The target is the small ribosomal subunit protein bS16 from Pseudomonadota.

Target sequence: MSLKIRLSRGGKKSQPCYRIVVANSTSPRDGKFIENIGYYHPTLPDTGKRLSLDSERFLYWFKIGARPTDRVARLAHKTSELKAVVSEFFNPQKNKKSKESN

Starting nanobody, numbered sequentially along its chain: QVQLVESGGGLVRPGGSLRLSCAASGSTSSIYLTGWYRQAPGKQRELVARIFFNGYPKYADSVKGRFTISRDNAKNAVYLQMNSLKPEDTAVYYCNAKSTSGYSAQYWGQGTQVTVSS

All structures were models, and computation rather than measurement decided whether a mutation strengthened binding, weakened it or left it unchanged.

## Step 1: Tyr32→Leu + Ser104→Glu

In the nanobody's CDR1, Tyr32 packed against target Leu59, Tyr60 and Lys63. In CDR3, Ser104 hydrogen-bonded to target Arg57 and lay against Tyr60.

Predicted binding was stronger, and the double mutant became the baseline. Leu32 kept Leu59 and Tyr60, while Glu104 stayed against Tyr60 and formed a salt bridge with Arg57. Nanobody Asn54 gained a hydrogen bond to the backbone of target Glu81, although Arg50 and Phe52 lost contact with Glu81, and Phe53 with target Phe62. The new charge pair may have helped, but neither mutation was tested alone.

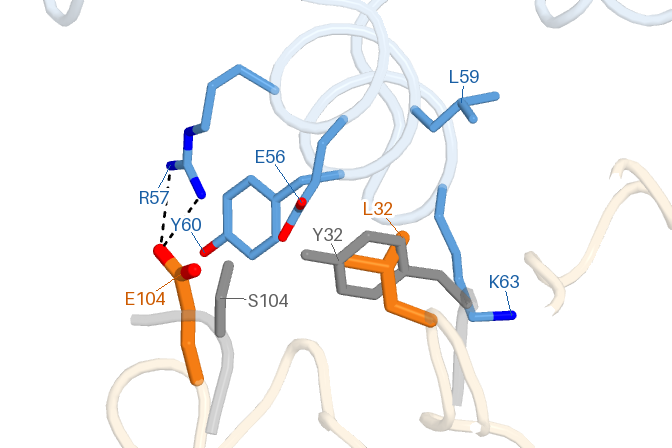
Tyr32→Leu + Ser104→Glu, with old side chains in gray, new ones in orange, and target Glu56, Arg57, Leu59, Tyr60 and Lys63 in blue. Only one of the repeated predictions is pictured each time, with dashes for its possible hydrogen bonds; only those that persist from model to model count as bonds in the text.

## Step 2: Phe53→Leu

Phe53, in CDR2, rested on target Leu59 and Lys63. With leucine there, predicted affinity fell sharply, and the baseline stood. The variant could not be placed reliably on the target. Leucine is also hydrophobic, so the ring's size or flat shape probably mattered.

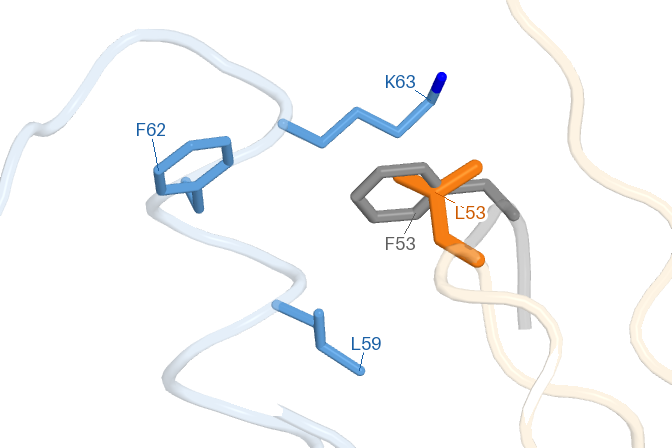
Phe53→Leu, overlaid on the earlier pose, with target Leu59, Phe62 and Lys63.

## Step 3: Tyr56→Lys + Lys98→Glu

Tyr56 of CDR2 lay against target Ser80 and Glu81, and Lys98 of CDR3 formed a salt bridge with target Glu56. The pair was computed to be highly unfavorable and was dropped. No dependable binding mode emerged. Losing the aromatic ring or placing an acid near Glu56 could each have been responsible.

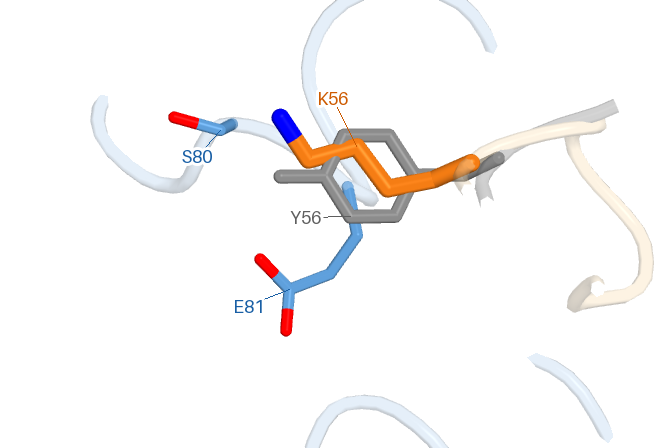
Tyr56→Lys, overlaid on the earlier pose, with target Ser80 and Glu81.

## Step 4: Arg50→Lys

Arg50, in CDR2, made a salt bridge with target Glu56. Predicted binding became much weaker, so arginine stayed. The model no longer settled on a trustworthy arrangement. Since lysine preserves the charge, the site may need arginine's reach and its capacity for multiple hydrogen bonds.

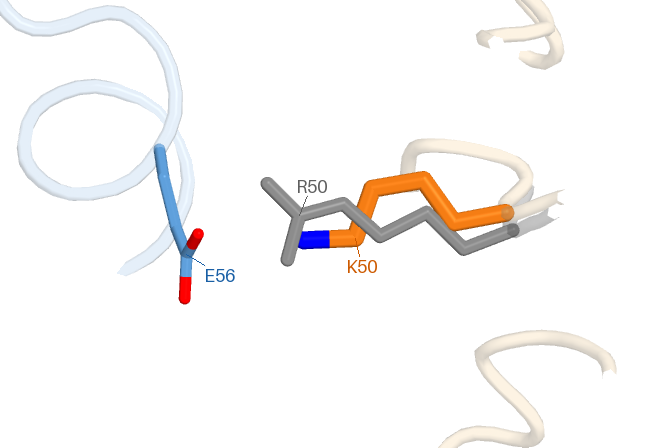
Arg50→Lys, overlaid on the earlier pose, with target Glu56.

## Step 5: Leu33→Arg + Lys58→His

Leu33 of CDR1 touched target Glu56, while Lys58 of CDR2 paired with target Glu81. The modelled interface deteriorated severely, and neither mutation was kept. The binding geometry was left uncertain. Arg33 might have crowded the basic side chains already around Glu56, or the mostly neutral histidine might have forfeited the salt bridge.

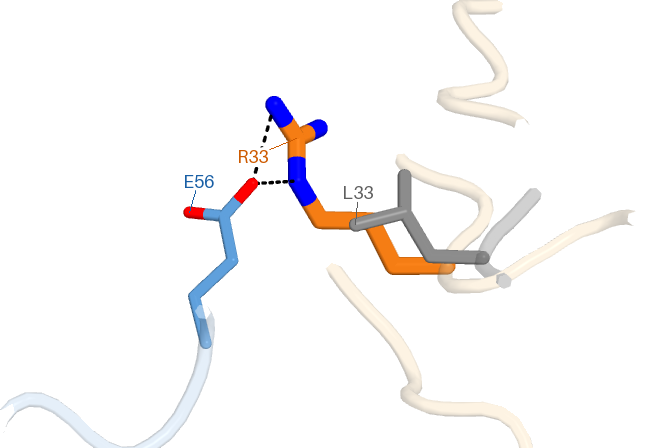
Leu33→Arg with target Glu56.

## Step 6: Ser30→Gln + Thr100→Trp

Ser30 of CDR1 only grazed target Lys63, whereas Thr100 of CDR3 nestled against Tyr60, Lys63 and Ile64. Predicted affinity fell steeply, leaving the baseline in place. There was no credible complex to inspect. Tryptophan may have been too bulky for threonine's niche, though Gln30 could have contributed.

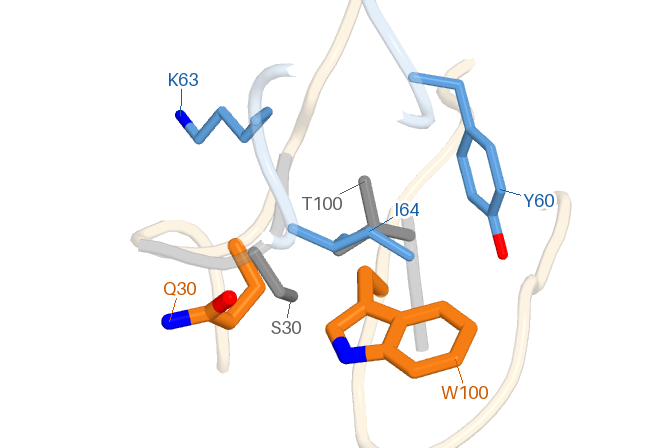
Ser30→Gln + Thr100→Trp with target Tyr60, Lys63 and Ile64.

## Step 7: Tyr56→Trp

Nanobody Tyr56 still lay against target Ser80 and Glu81. This time the modelled interface improved, and Trp56 entered the baseline. It left Ser80, kept Glu81 and reached Ser55, Glu56 and Leu59 on the target helix. Target Glu56 also gained a salt bridge with nanobody Lys58, while losing its contacts with Leu33 and Lys98. The larger ring probably helped by spanning the gap between the helix and Glu81.

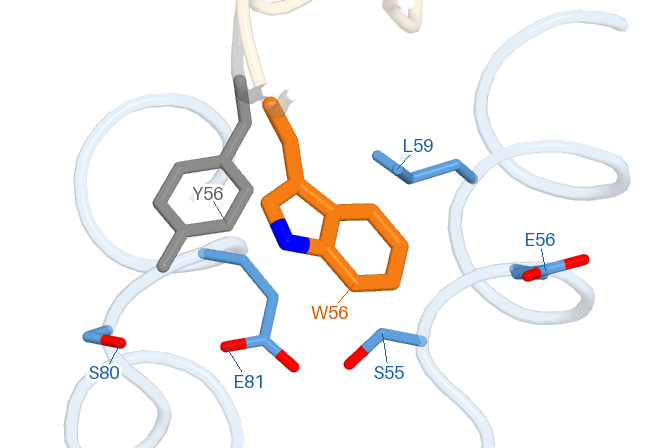
Tyr56→Trp with target Ser55, Glu56, Leu59, Ser80 and Glu81.

## Step 8: Thr100→Tyr

Thr100 sat against target Tyr60, Lys63 and Ile64. Predicted binding was weaker with tyrosine, and the mutation was set aside. Tyr100 retained only Ile64, suggesting that a large side chain could not settle where the compact threonine did.

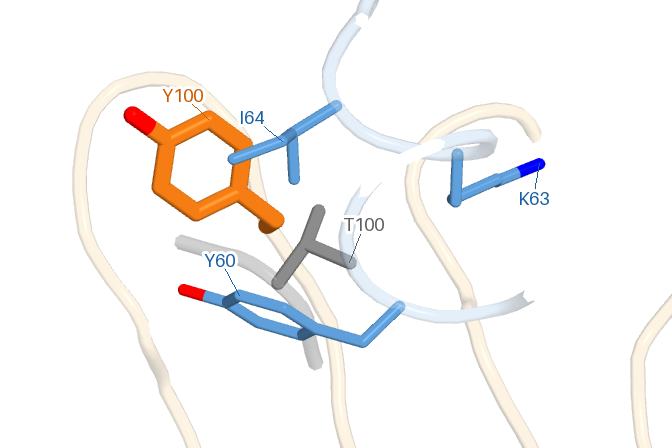
Thr100→Tyr with target Tyr60, Lys63 and Ile64.

## Step 9: Arg50→His

Arg50 remained paired with target Glu56. Its replacement was computed to be unfavorable and was not retained. His50 made no persistent contact with the target, although nanobody Phe53 regained target Phe62. Like the lysine result, this suggested a need for arginine's long guanidinium-tipped side chain.

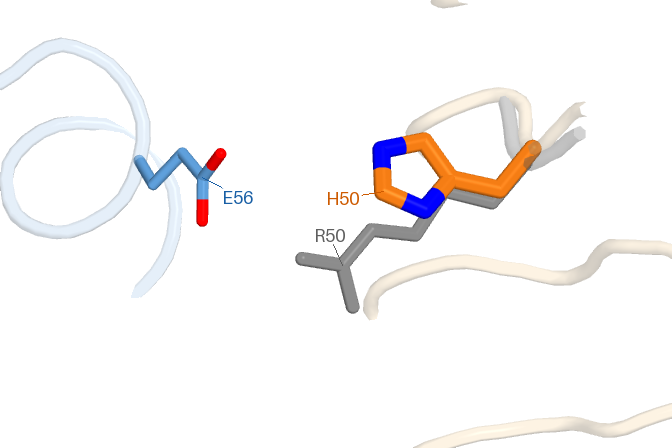
Arg50→His with target Glu56.

## Step 10: Glu104→Phe

In the model of this baseline, Glu104 had no consistent target contact, despite its earlier salt bridge with Arg57. Predicted affinity fell, and glutamate was kept. Phe104 did pack against target Tyr60, but that perhaps failed to compensate for removing a negative charge near Arg57.

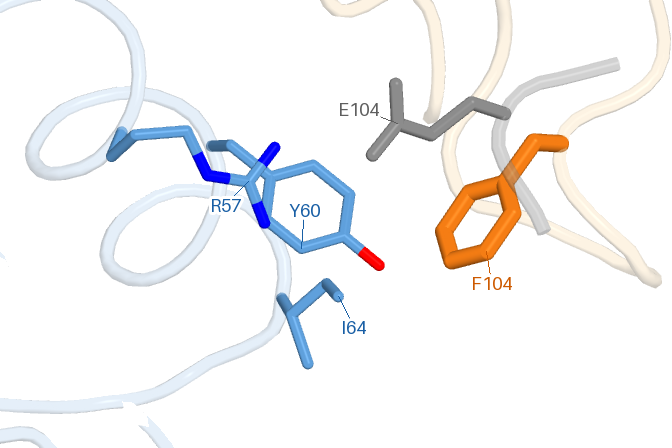
Glu104→Phe with target Arg57, Tyr60 and Ile64.

## Step 11: Arg50→Lys + Phe53→Glu

These mutations replaced the arginine paired with target Glu56 and the ring resting on target Leu59 and Lys63. Predicted binding was far weaker, and the baseline held. The variant found no convincing position on the target. Lys50 alone had been very costly earlier, so the result revealed little about Glu53.

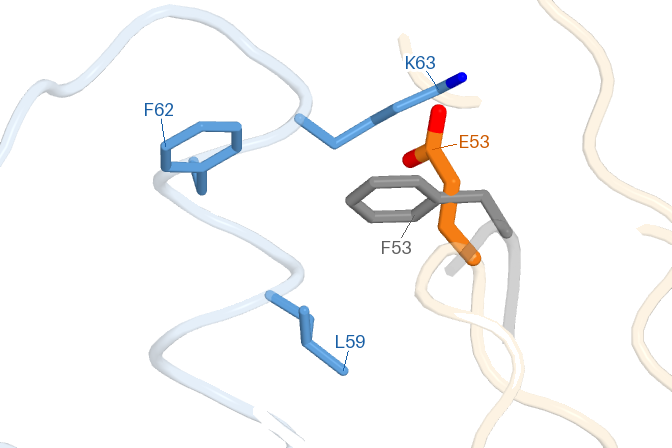
Phe53→Glu, overlaid on the earlier pose, with target Leu59, Phe62 and Lys63.

## Step 12: Thr100→Arg

Thr100 again started from its niche among target Tyr60, Lys63 and Ile64. Arginine was computed to be strongly unfavorable and was discarded. No reliable complex was obtained. Excess size would fit all the replacements tried here, and repulsion from Lys63 may have added to it.

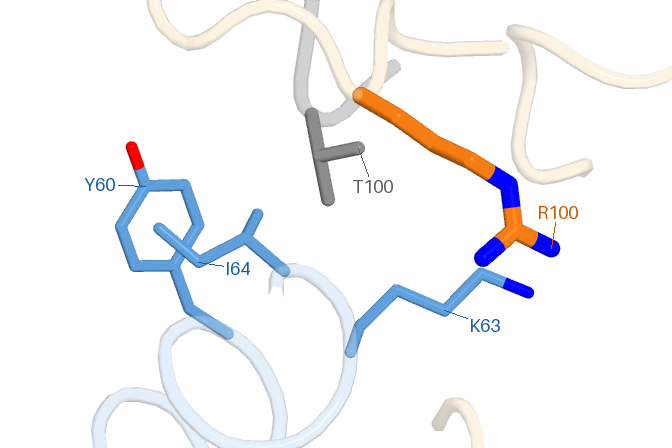
Thr100→Arg, overlaid on the earlier pose, with target Tyr60, Lys63 and Ile64.

## Step 13: Ile31→Gln + Phe52→Tyr

Ile31 of CDR1 brushed target Lys63, and Phe52 of CDR2 packed against target Glu56 and Leu59. The modelled interface deteriorated greatly, so both original residues stayed. The variant's placement was too uncertain to interpret. The added hydroxyl may have lacked room, or the polar Gln31 may have unsettled its loop.

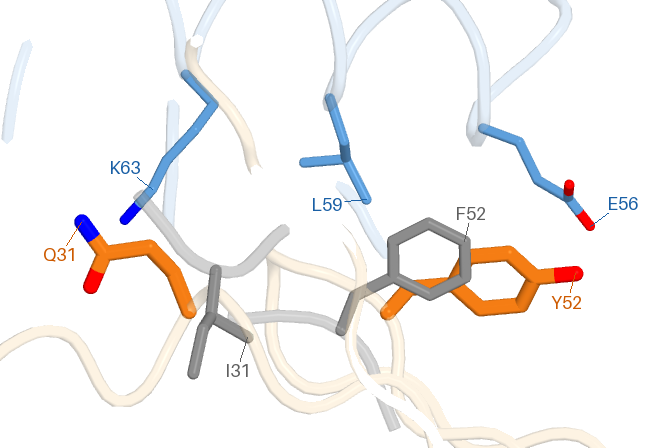
Ile31→Gln + Phe52→Tyr, overlaid on the earlier pose, with target Glu56, Leu59 and Lys63.

## Step 14: Leu33→Tyr

Leu33 had made no lasting target contact since step 7. Predicted affinity rose with tyrosine, which was carried into the baseline. Tyr33 only skimmed target Glu56, and nanobody Lys98 now lay near the like-charged target Arg57. These contacts did not explain the gain.

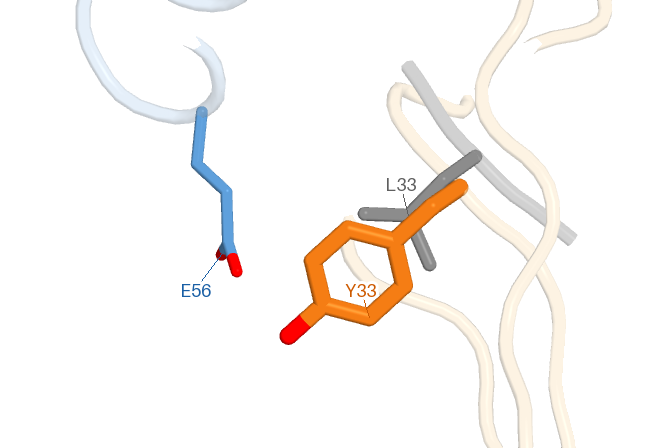
Leu33→Tyr with target Glu56.

## Step 15: Ile31→Met + Trp56→Phe

Ile31 lightly touched target Lys63, while Trp56 covered target Ser55, Leu59 and Glu81. The combination was computed to be very unfavorable and was not adopted. Met31 touched Lys63 just as lightly, but Phe56 fell back to Ser80 and Glu81, as tyrosine had, and nanobody Lys98 regained target Glu56. Losing the ring's contact with the helix was the likelier cause, although Met31 could not be excluded.

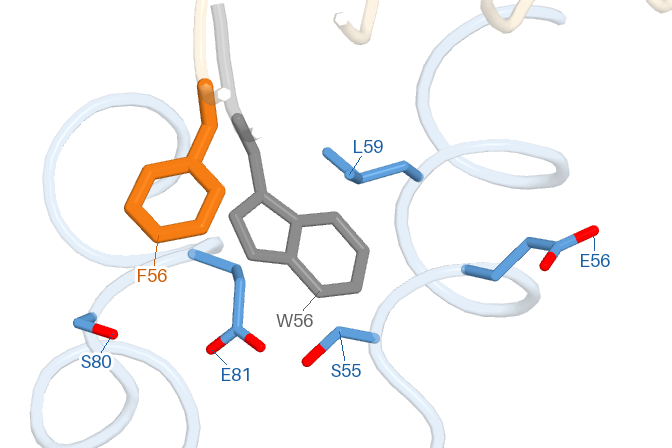
Trp56→Phe with target Ser55, Glu56, Leu59, Ser80 and Glu81.

## Step 16: Ser30→Pro

Ser30 had only marginal contact with target Lys63. Predicted binding weakened drastically, and serine remained. The model offered no firm orientation for the variant. Proline restricts the backbone and lacks an amide hydrogen, so it may have distorted CDR1.

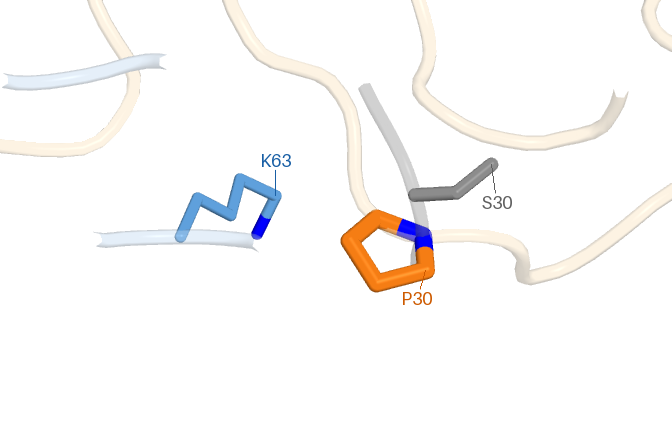
Ser30→Pro, overlaid on the earlier pose, with target Lys63.

## Step 17: Thr34→Met

Thr34, in CDR1, made no regular contact with the target. Predicted affinity was essentially unchanged, and the baseline was retained. Met34 did not engage the target either, which probably explained the indifference.

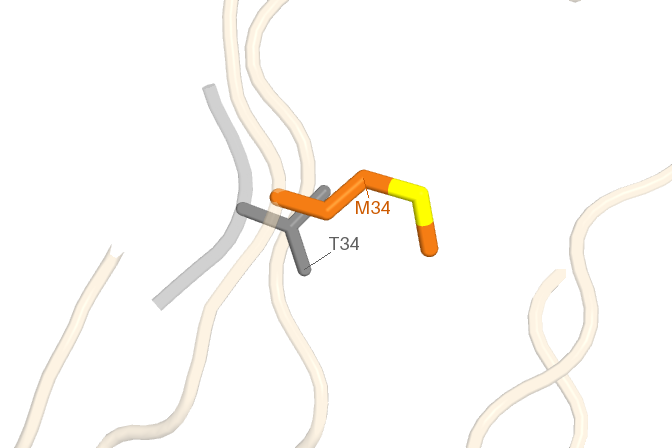
Thr34→Met, with no target residue close enough to be drawn.

## The resulting design

The best design was the baseline from step 14, carrying Tyr32→Leu + Leu33→Tyr + Tyr56→Trp + Ser104→Glu. Its predicted binding was far stronger than that of the starting nanobody, although the interface was modelled with only moderate confidence.

Final sequence: QVQLVESGGGLVRPGGSLRLSCAASGSTSSILYTGWYRQAPGKQRELVARIFFNGWPKYADSVKGRFTISRDNAKNAVYLQMNSLKPEDTAVYYCNAKSTSGYEAQYWGQGTQVTVSS

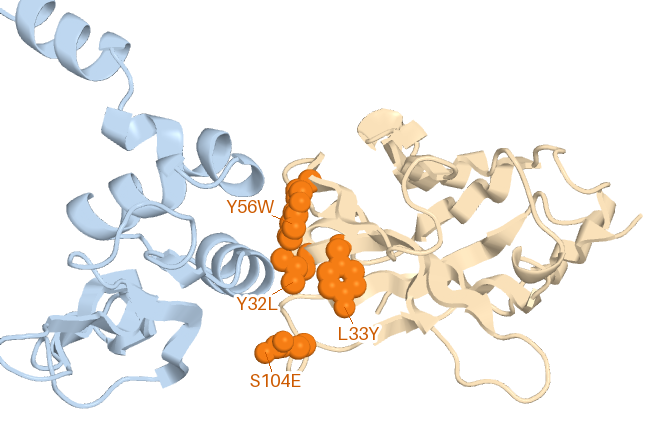
The final complex, with the target in pale blue, the nanobody in pale orange and the mutated side chains as orange spheres.

The predictions favored a binder that covered the target helix from Ser55 to Ile64 and reached Glu81 and Val85. Target Leu59 was the hydrophobic center, surrounded by nanobody Leu32, Phe52, Phe53 and Trp56. Position 53 preferred an aromatic ring to leucine, and position 56 did best with one large enough to touch both Leu59 and Glu81. Compact Thr100 suited the niche at target Tyr60, Lys63 and Ile64.

Polar contacts bordered this patch. Target Glu56 favored arginine specifically at nanobody position 50, and target Arg57 appeared to favor an acid at 104. Nanobody Asn54 hydrogen-bonded to the backbone of Glu81, and the backbone of nanobody Ser29 to target Lys63. Tyrosine was preferred to leucine at 33 for unclear reasons.

The predictions argued against bulky side chains at 100, lysine or histidine at 50, leucine at 53, phenylalanine at 104 and proline at 30.